Scientist: A phenylalanine on a strand, with acidic residues nearby, marks this site on a bacterial catechol 2,3-dioxygenase-like enzyme of the lactoylglutathione lyase family.

The target is: MDMKLEVVILPVGDVDRAKGFYVERLGWRLDADFPIDDGYRIVQVTPPGSECSIIFGEGLTQQEAGTLHGLQLTVTDILKAQEELASRGVEVSGPFRDETGAFHHAGDTRRVPGVHPERASYGTFAAFKDLDGNEWFLQEVTERAPGR

The starting 90-residue minibinder is: NKKKRKKAAKKARKRLDQYIKNAPDIDEENREELEEFMDKLVEMVEDGEPSPREAGLDFYEYFRQLRRKQYRAQRKQRKKRKKSKKKKKR

Modelled complex:
Amino acid sequence: MDMKLEVVILPVGDVDRAKGFYVERLGWRLDADFPIDDGYRIVQVTPPGSECSIIFGEGLTQQEAGTLHGLQLTVTDILKAQEELASRGVEVSGPFRDETGAFHHAGDTRRVPGVHPERASYGTFAAFKDLDGNEWFLQEVTERAPGR
Amino acid sequence: NKKKRKKAAKKARKRLDQYIKNAPDIDEENREELEEFMDKLVEMVEDGEPSPREAGLDFYEYFRQLRRKQYRAQRKQRKKRKKSKKKKKR
């Protein structure tokens, strides 16, 4: 039975500010900005090429703004992705690698500065935060392992 | 309370009509489906269930499903055109 991640609720403070960051600054696709009712609003935004979306708004979650960590995107050229994000005013940490090949999502423990020496697929990462502090990782994937 | 339900249905229709009108990425076929769905939801709100808030959520979920179907169809059509152009070049 297939189970596909469809949406992730992103805890934000000011909804319009968050919308501006993801849609206008990052250029991600705005799918909906729908005022369900007074004090209840859903904004859905989809990263380029993703079938999974983020949603944020009013009345969606009790989580404090900016507390979501460990969201991860794949890109085919991480240096170009960093340059594009930087040109849009996004502060990007990295590139970095993990000497053990494991992911790490709690801070910068085990991060070694620089791209993977051979630019191996899956081997190079970067990170950025939105304006509320929610954290995203980028991983360079140039070819996928079988079955992925 | 029949008067409250009629007021709630009118409010729900106004909100949903405005959203459909301002939704720029919906093709004509999917717009028609959304309008039919909206008509059913508004009628149900007038009949007492769902509430206007629940109707808004049902509309959002239906809207999201139609947009996914639209994007998938567009991707399939683009792949078909690429295949046809490759065959004509041979």

Colleague: All structures and binding outcomes here are computed, not measured. The binder's first and third helices meet around target Phe34, while its arginines reach target Glu6, Asp31, Asp38 and Glu51.

Scientist: Is a binder with Tyr19Phe and Tyr71Trp better, worse or the same?

Colleague: Better, by prediction, so it becomes the parent sequence. In helix 1, binder Phe19 keeps the tyrosine's contact with target Phe34 and adds Ala32 and Asp33, perhaps settling closer without the hydroxyl. In helix 3, binder Trp71 rests against target Arg29, as the tyrosine does. Neither swap can take sole credit.

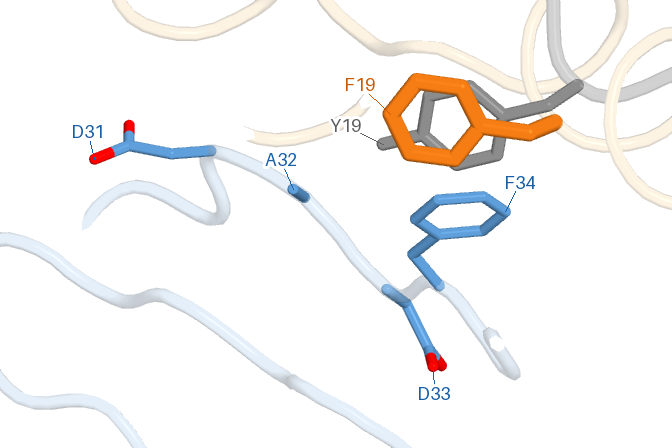
Tyr19Phe beside target Ala32, Asp33 and Phe34, with the old side chain gray, the new one orange and target residues blue. Only one of the repeated predictions is pictured each time, with dashes for its possible hydrogen bonds; the text counts only contacts that most of the models share.

Scientist: Do Lys11Tyr, Arg15Lys and Phe19Lys improve binding?

Colleague: No, a large predicted regression, with no reliable placement on the target. In the parent sequence, Lys11 and Arg15 form salt bridges from helix 1 to target Asp38. Tyrosine lacks that charge, and lysine at 19 probably suits target Phe34 poorly.

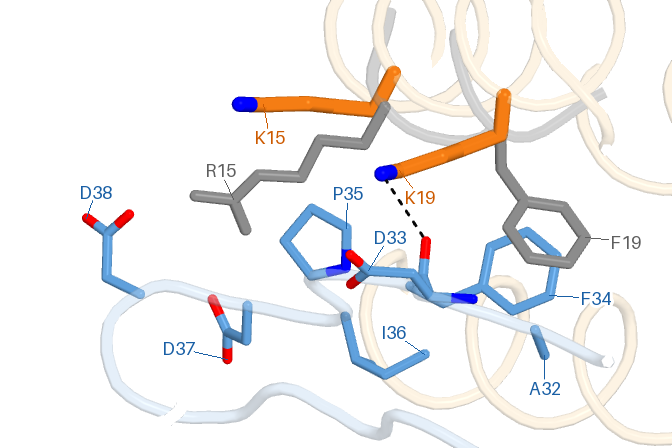
Phe19Lys and Arg15Lys along target Ala32 through Asp38.

Scientist: What is the expected outcome of Arg15Tyr with Gly56Trp?

Colleague: Probably much diminished binding, with an uncertain pose. Binder Arg15's salt bridge is removed. Gly56, in binder helix 3, only grazes target Phe34 and Ile36, but there may be no room for tryptophan.

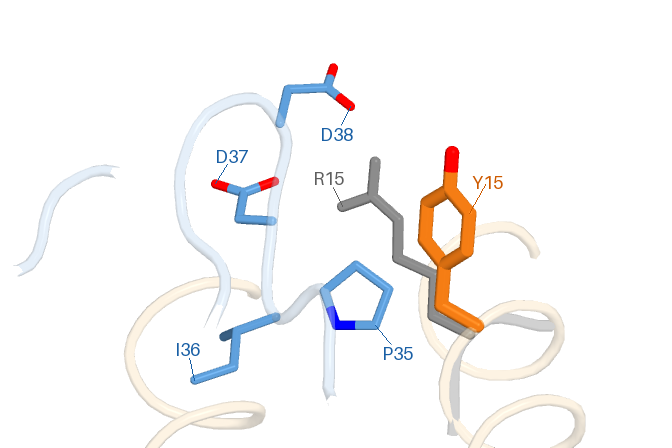
Arg15Tyr overlaid on the parent pose, near target Asp37 and Asp38.

Scientist: Do Arg15Phe, Phe19Tyr and Arg64Gln make the binder stickier?

Colleague: No, far less sticky in the prediction, which finds no convincing complex. Binder Arg15 and Arg64 pair with target Asp38 and Glu6, respectively, so neutralizing both plausibly loosens both helices.

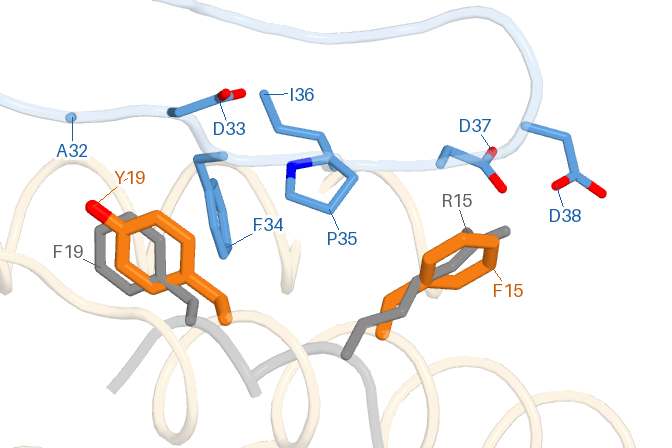
Arg15Phe and Phe19Tyr beside target Phe34, Asp37 and Asp38.

Scientist: Do Lys11Gln and Phe63Leu raise, lower or preserve binding?

Colleague: They lower predicted binding sharply, leaving the pose unresolved. Glutamine gives up the salt bridge to target Asp38. Binder Phe63 only brushes target Asp31 and Ala32, so the contacts don't readily explain so large a drop.

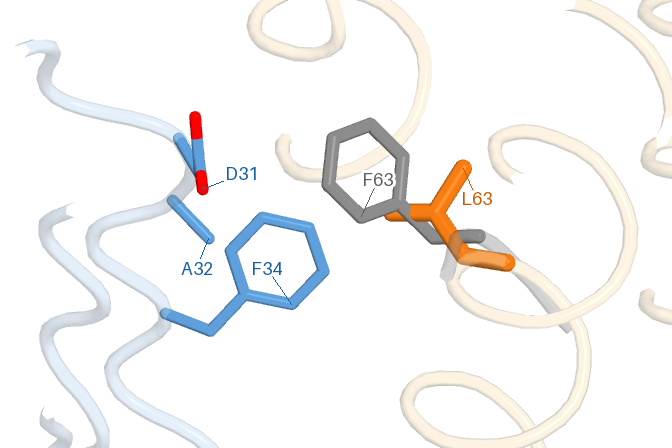
Phe63Leu near target Asp31, Ala32 and Phe34.

Scientist: Is the design with Leu16Ile, Asp27Thr and Lys76Ala better, worse or the same?

Colleague: It is predicted to be better, and all three swaps carry forward. Binder Ile16 lies against target Phe34, as leucine does. Binder positions 27, in a loop, and 76, in helix 3, make no lasting target contact before or after. The contacts leave this gain unexplained.

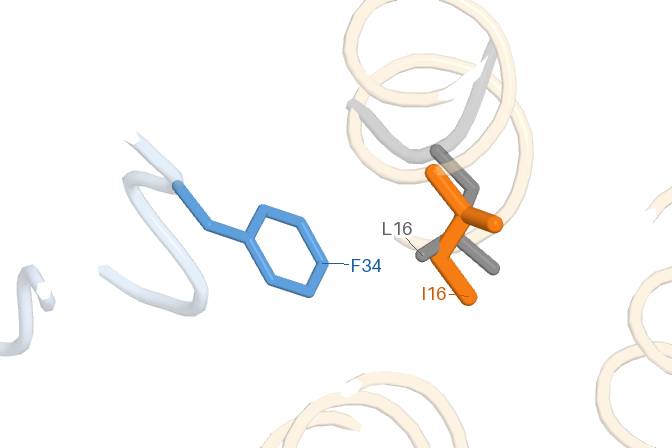
Leu16Ile beside target Phe34.

Scientist: Are Leu57Lys, Arg64Tyr and Arg68Ile an improvement?

Colleague: No, a severe computed regression, without a dependable pose. Binder Leu57 sits against target Ile36 and Tyr40, a greasy patch that likely disfavors lysine. Both replaced arginines form salt bridges with target Glu6, which neither newcomer can do.

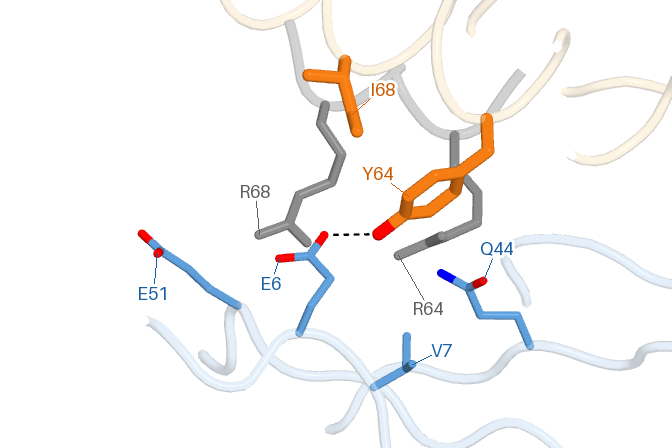
Arg64Tyr and Arg68Ile near target Glu6, Gln44 and Glu51.

Scientist: What should I expect from Phe59Leu and Trp71Arg?

Colleague: Probably far weaker binding, with no clear docking. Binder Phe59 touches target Phe34, and binder Trp71 touches target Arg29. Helix 3 loses both rings, and the new arginine may repel target Arg29.

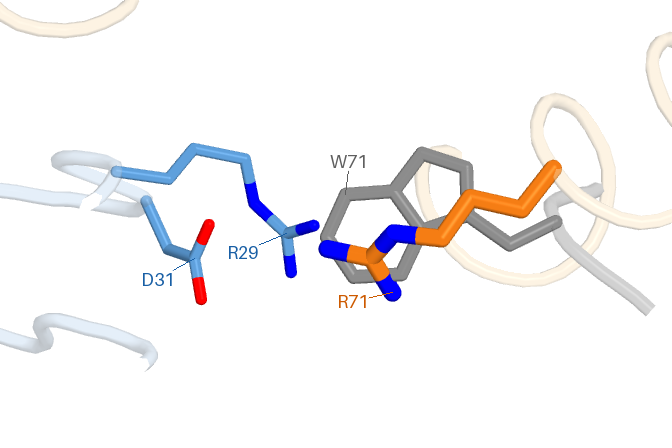
Trp71Arg beside target Arg29 and Asp31.

Scientist: Is the binder stickier with Phe19Leu, Leu57Phe and Arg68Leu?

Colleague: No, it is modelled as much less sticky, and its position is uncertain. The swaps remove a ring beside target Phe34, add bulk beside target Ile36 and Tyr40, and drop a salt bridge to target Glu6. Any of these could contribute.

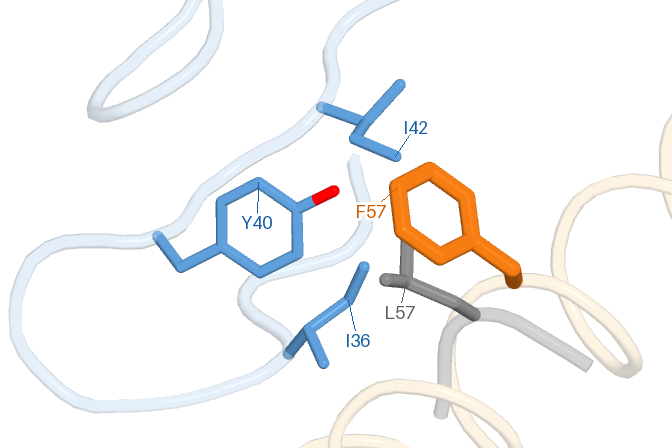
Leu57Phe near target Ile36, Tyr40 and Ile42.

Scientist: Tell me whether Phe19Tyr with Arg67Met raises, lowers or preserves binding.

Colleague: It lowers predicted binding. Binder Tyr19 keeps the packing and adds a hydrogen bond to target Asp33's backbone, but binder Met67 loses arginine's salt bridge and backbone hydrogen bond to target Asp31. Elsewhere, some packing is gained, while hydrogen bonds to target Asp38 and Gln44 disappear. The polar losses seem to outweigh the gains.

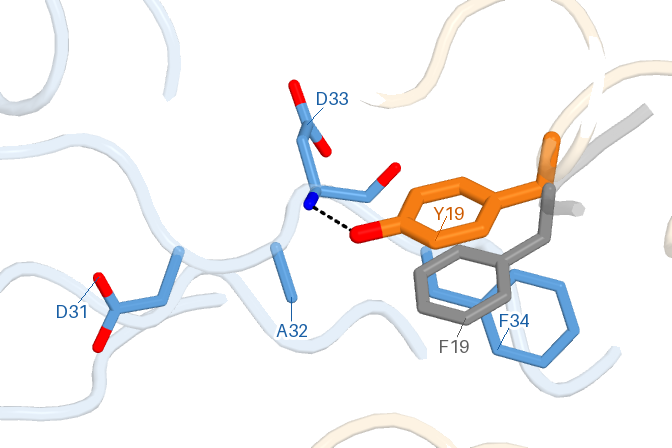
Phe19Tyr along target Asp31 through Phe34.

Scientist: Do Gly56Tyr, Phe59Val and Tyr60Ser leave binding better, worse or the same?

Colleague: Far worse by prediction, with no trustworthy complex. Binder Tyr60 lies against target Phe34 and Ile42 and hydrogen-bonds to Gln44. Serine is probably too short for either job, valine offers target Phe34 less surface, and tyrosine at 56 may crowd the interface.

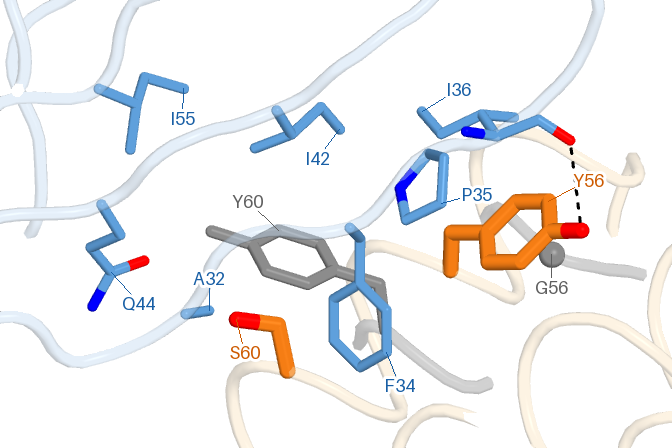
Tyr60Ser and Gly56Tyr near target Phe34, Ile36, Ile42 and Gln44.

Scientist: Does combining Arg53Gln, Leu57Gly and Arg68Glu bring an improvement?

Colleague: No, a major predicted regression, and no settled pose. Binder Arg53's salt bridge to target Asp37 goes, glycine has no side chain for target Ile36 and Tyr40, and glutamate likely repels target Glu6.

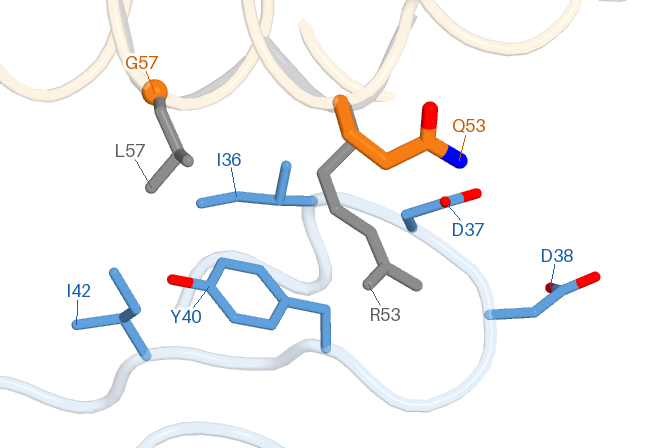
Arg53Gln and Leu57Gly overlaid on the parent pose, near target Ile36, Asp37 and Tyr40.

Scientist: What is expected of Arg15Lys, Tyr60Glu and Arg64Gln?

Colleague: Probably greatly diminished binding; the placement is unreliable. Glutamate brings charge to target Phe34 and Ile42, and glutamine forfeits a salt bridge to target Glu6. Lysine stays positive but may miss arginine's hydrogen bond to target Pro35's backbone.

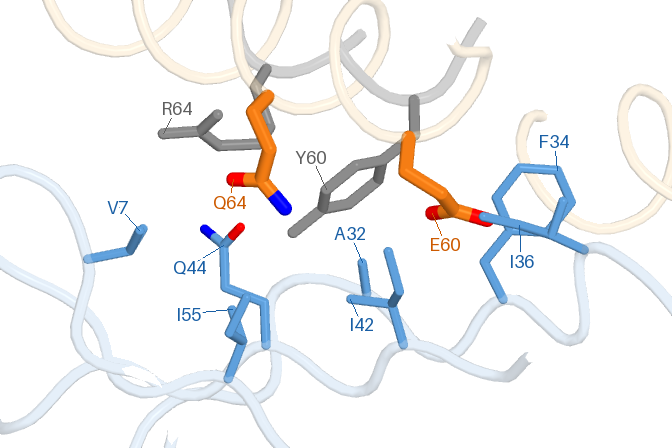
Arg64Gln and Tyr60Glu overlaid on the parent pose, near target Phe34, Ile42 and Gln44.

Scientist: Do Arg15Met, Arg53Trp and Tyr60Thr make it stickier?

Colleague: No, far less sticky as computed, with no clear binding arrangement. Target Asp37 and Asp38 lose their arginine partners, and threonine presumably cannot cover target Phe34 and Ile42 as tyrosine does.

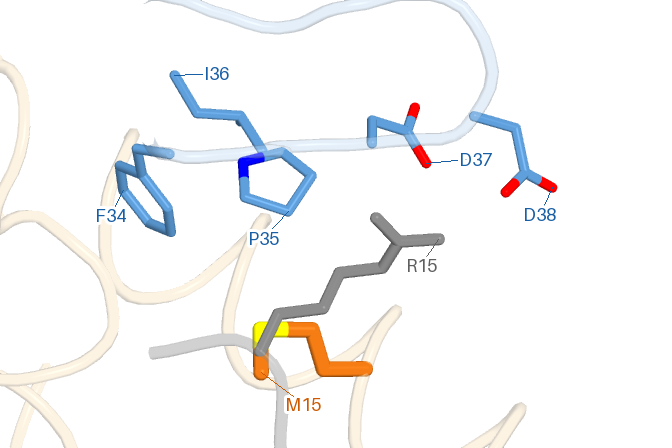
Arg15Met overlaid on the parent pose, near target Pro35, Asp37 and Asp38.

Scientist: Is binding raised, lowered or preserved by Lys11Tyr, Arg15Gln and Trp71Met?

Colleague: Greatly lowered in the prediction, with the pose in doubt. Helix 1 loses its salt bridges to target Asp38, and methionine may be a poor substitute for a flat ring against target Arg29.

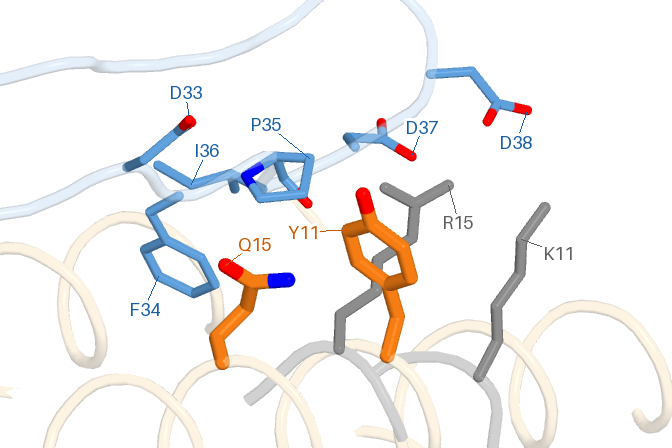
Arg15Gln and Lys11Tyr overlaid on the parent pose, near target Pro35, Asp37 and Asp38.

Scientist: Are Pro24Leu, Arg64Glu and Arg75His better, worse or the same together?

Colleague: Predicted to be much worse, without a credible pose. Glutamate likely repels target Glu6, and mostly neutral histidine is unlikely to keep the salt bridge to target Glu51. Pro24, in a binder loop, only skims target Leu30 and Asp31, so its role is unclear.

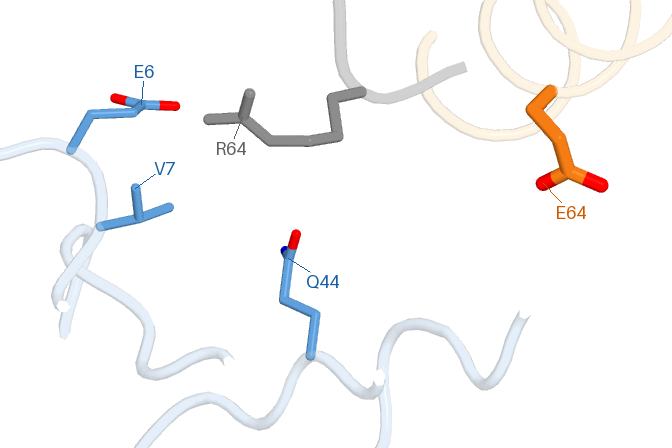
Arg64Glu overlaid on the parent pose, near target Glu6, Val7 and Gln44.

Scientist: Do Pro52Gln, Leu57Ile and Glu61Met improve binding?

Colleague: Yes, a large predicted improvement, and these helix 3 swaps are kept. Binder Gln52 hydrogen-bonds to target Ile36's backbone, whereas proline makes no lasting contact. Binder Ile57 keeps target Tyr40 but leaves Ile36, and position 61 has no steady partner either way. Binder Arg15 gains a hydrogen bond to target Asp37's backbone, while binder Lys11 and Arg53 lose their bonds to target Asp38, and binder Phe59 no longer packs against target Phe34. The new backbone bonds may explain the gain, but no swap is isolated.

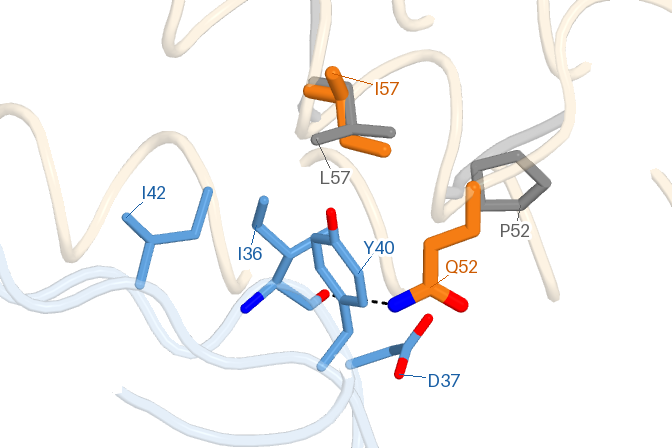
Leu57Ile and Pro52Gln near target Ile36, Asp37 and Tyr40.

Scientist: Which design is best overall?

Colleague: That one, with a confidently modelled interface and far better predicted binding than the start. It carries Leu16Ile, Tyr19Phe, Asp27Thr, Pro52Gln, Leu57Ile, Glu61Met, Tyr71Trp and Lys76Ala.

Its sequence is: NKKKRKKAAKKARKRIDQFIKNAPDITEENREELEEFMDKLVEMVEDGEPSQREAGIDFYMYFRQLRRKQWRAQRAQRKKRKKSKKKKKR

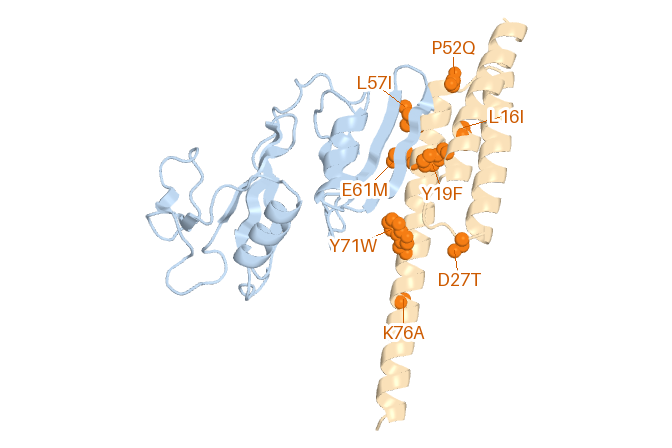
The final complex, with the target pale blue, the binder pale orange and side chains that differ from the start as orange spheres.

Scientist: What does this target want from a binder?

Colleague: The predictions favor a hydrophobic center, with binder Ile16, Phe19 and Tyr60 around target Phe34, and aliphatic binder Ile57 against target Tyr40. They also favor an aromatic ring at binder 71 beside target Arg29, and possibly a hydrogen-bonding side chain at binder 52.

Around that center they favor binder arginines: 15 and 53 for target Asp38 and Asp37, 67 for target Asp31, and 64 and 68 for target Glu6. Arginine can both pair with acids and hydrogen-bond to exposed backbone.

They disfavor removing those arginines, placing acids opposite target Glu6, shrinking the central aromatics or putting charge on the hydrophobic patch. Because every design combines swaps, each preference for a single position remains an inference.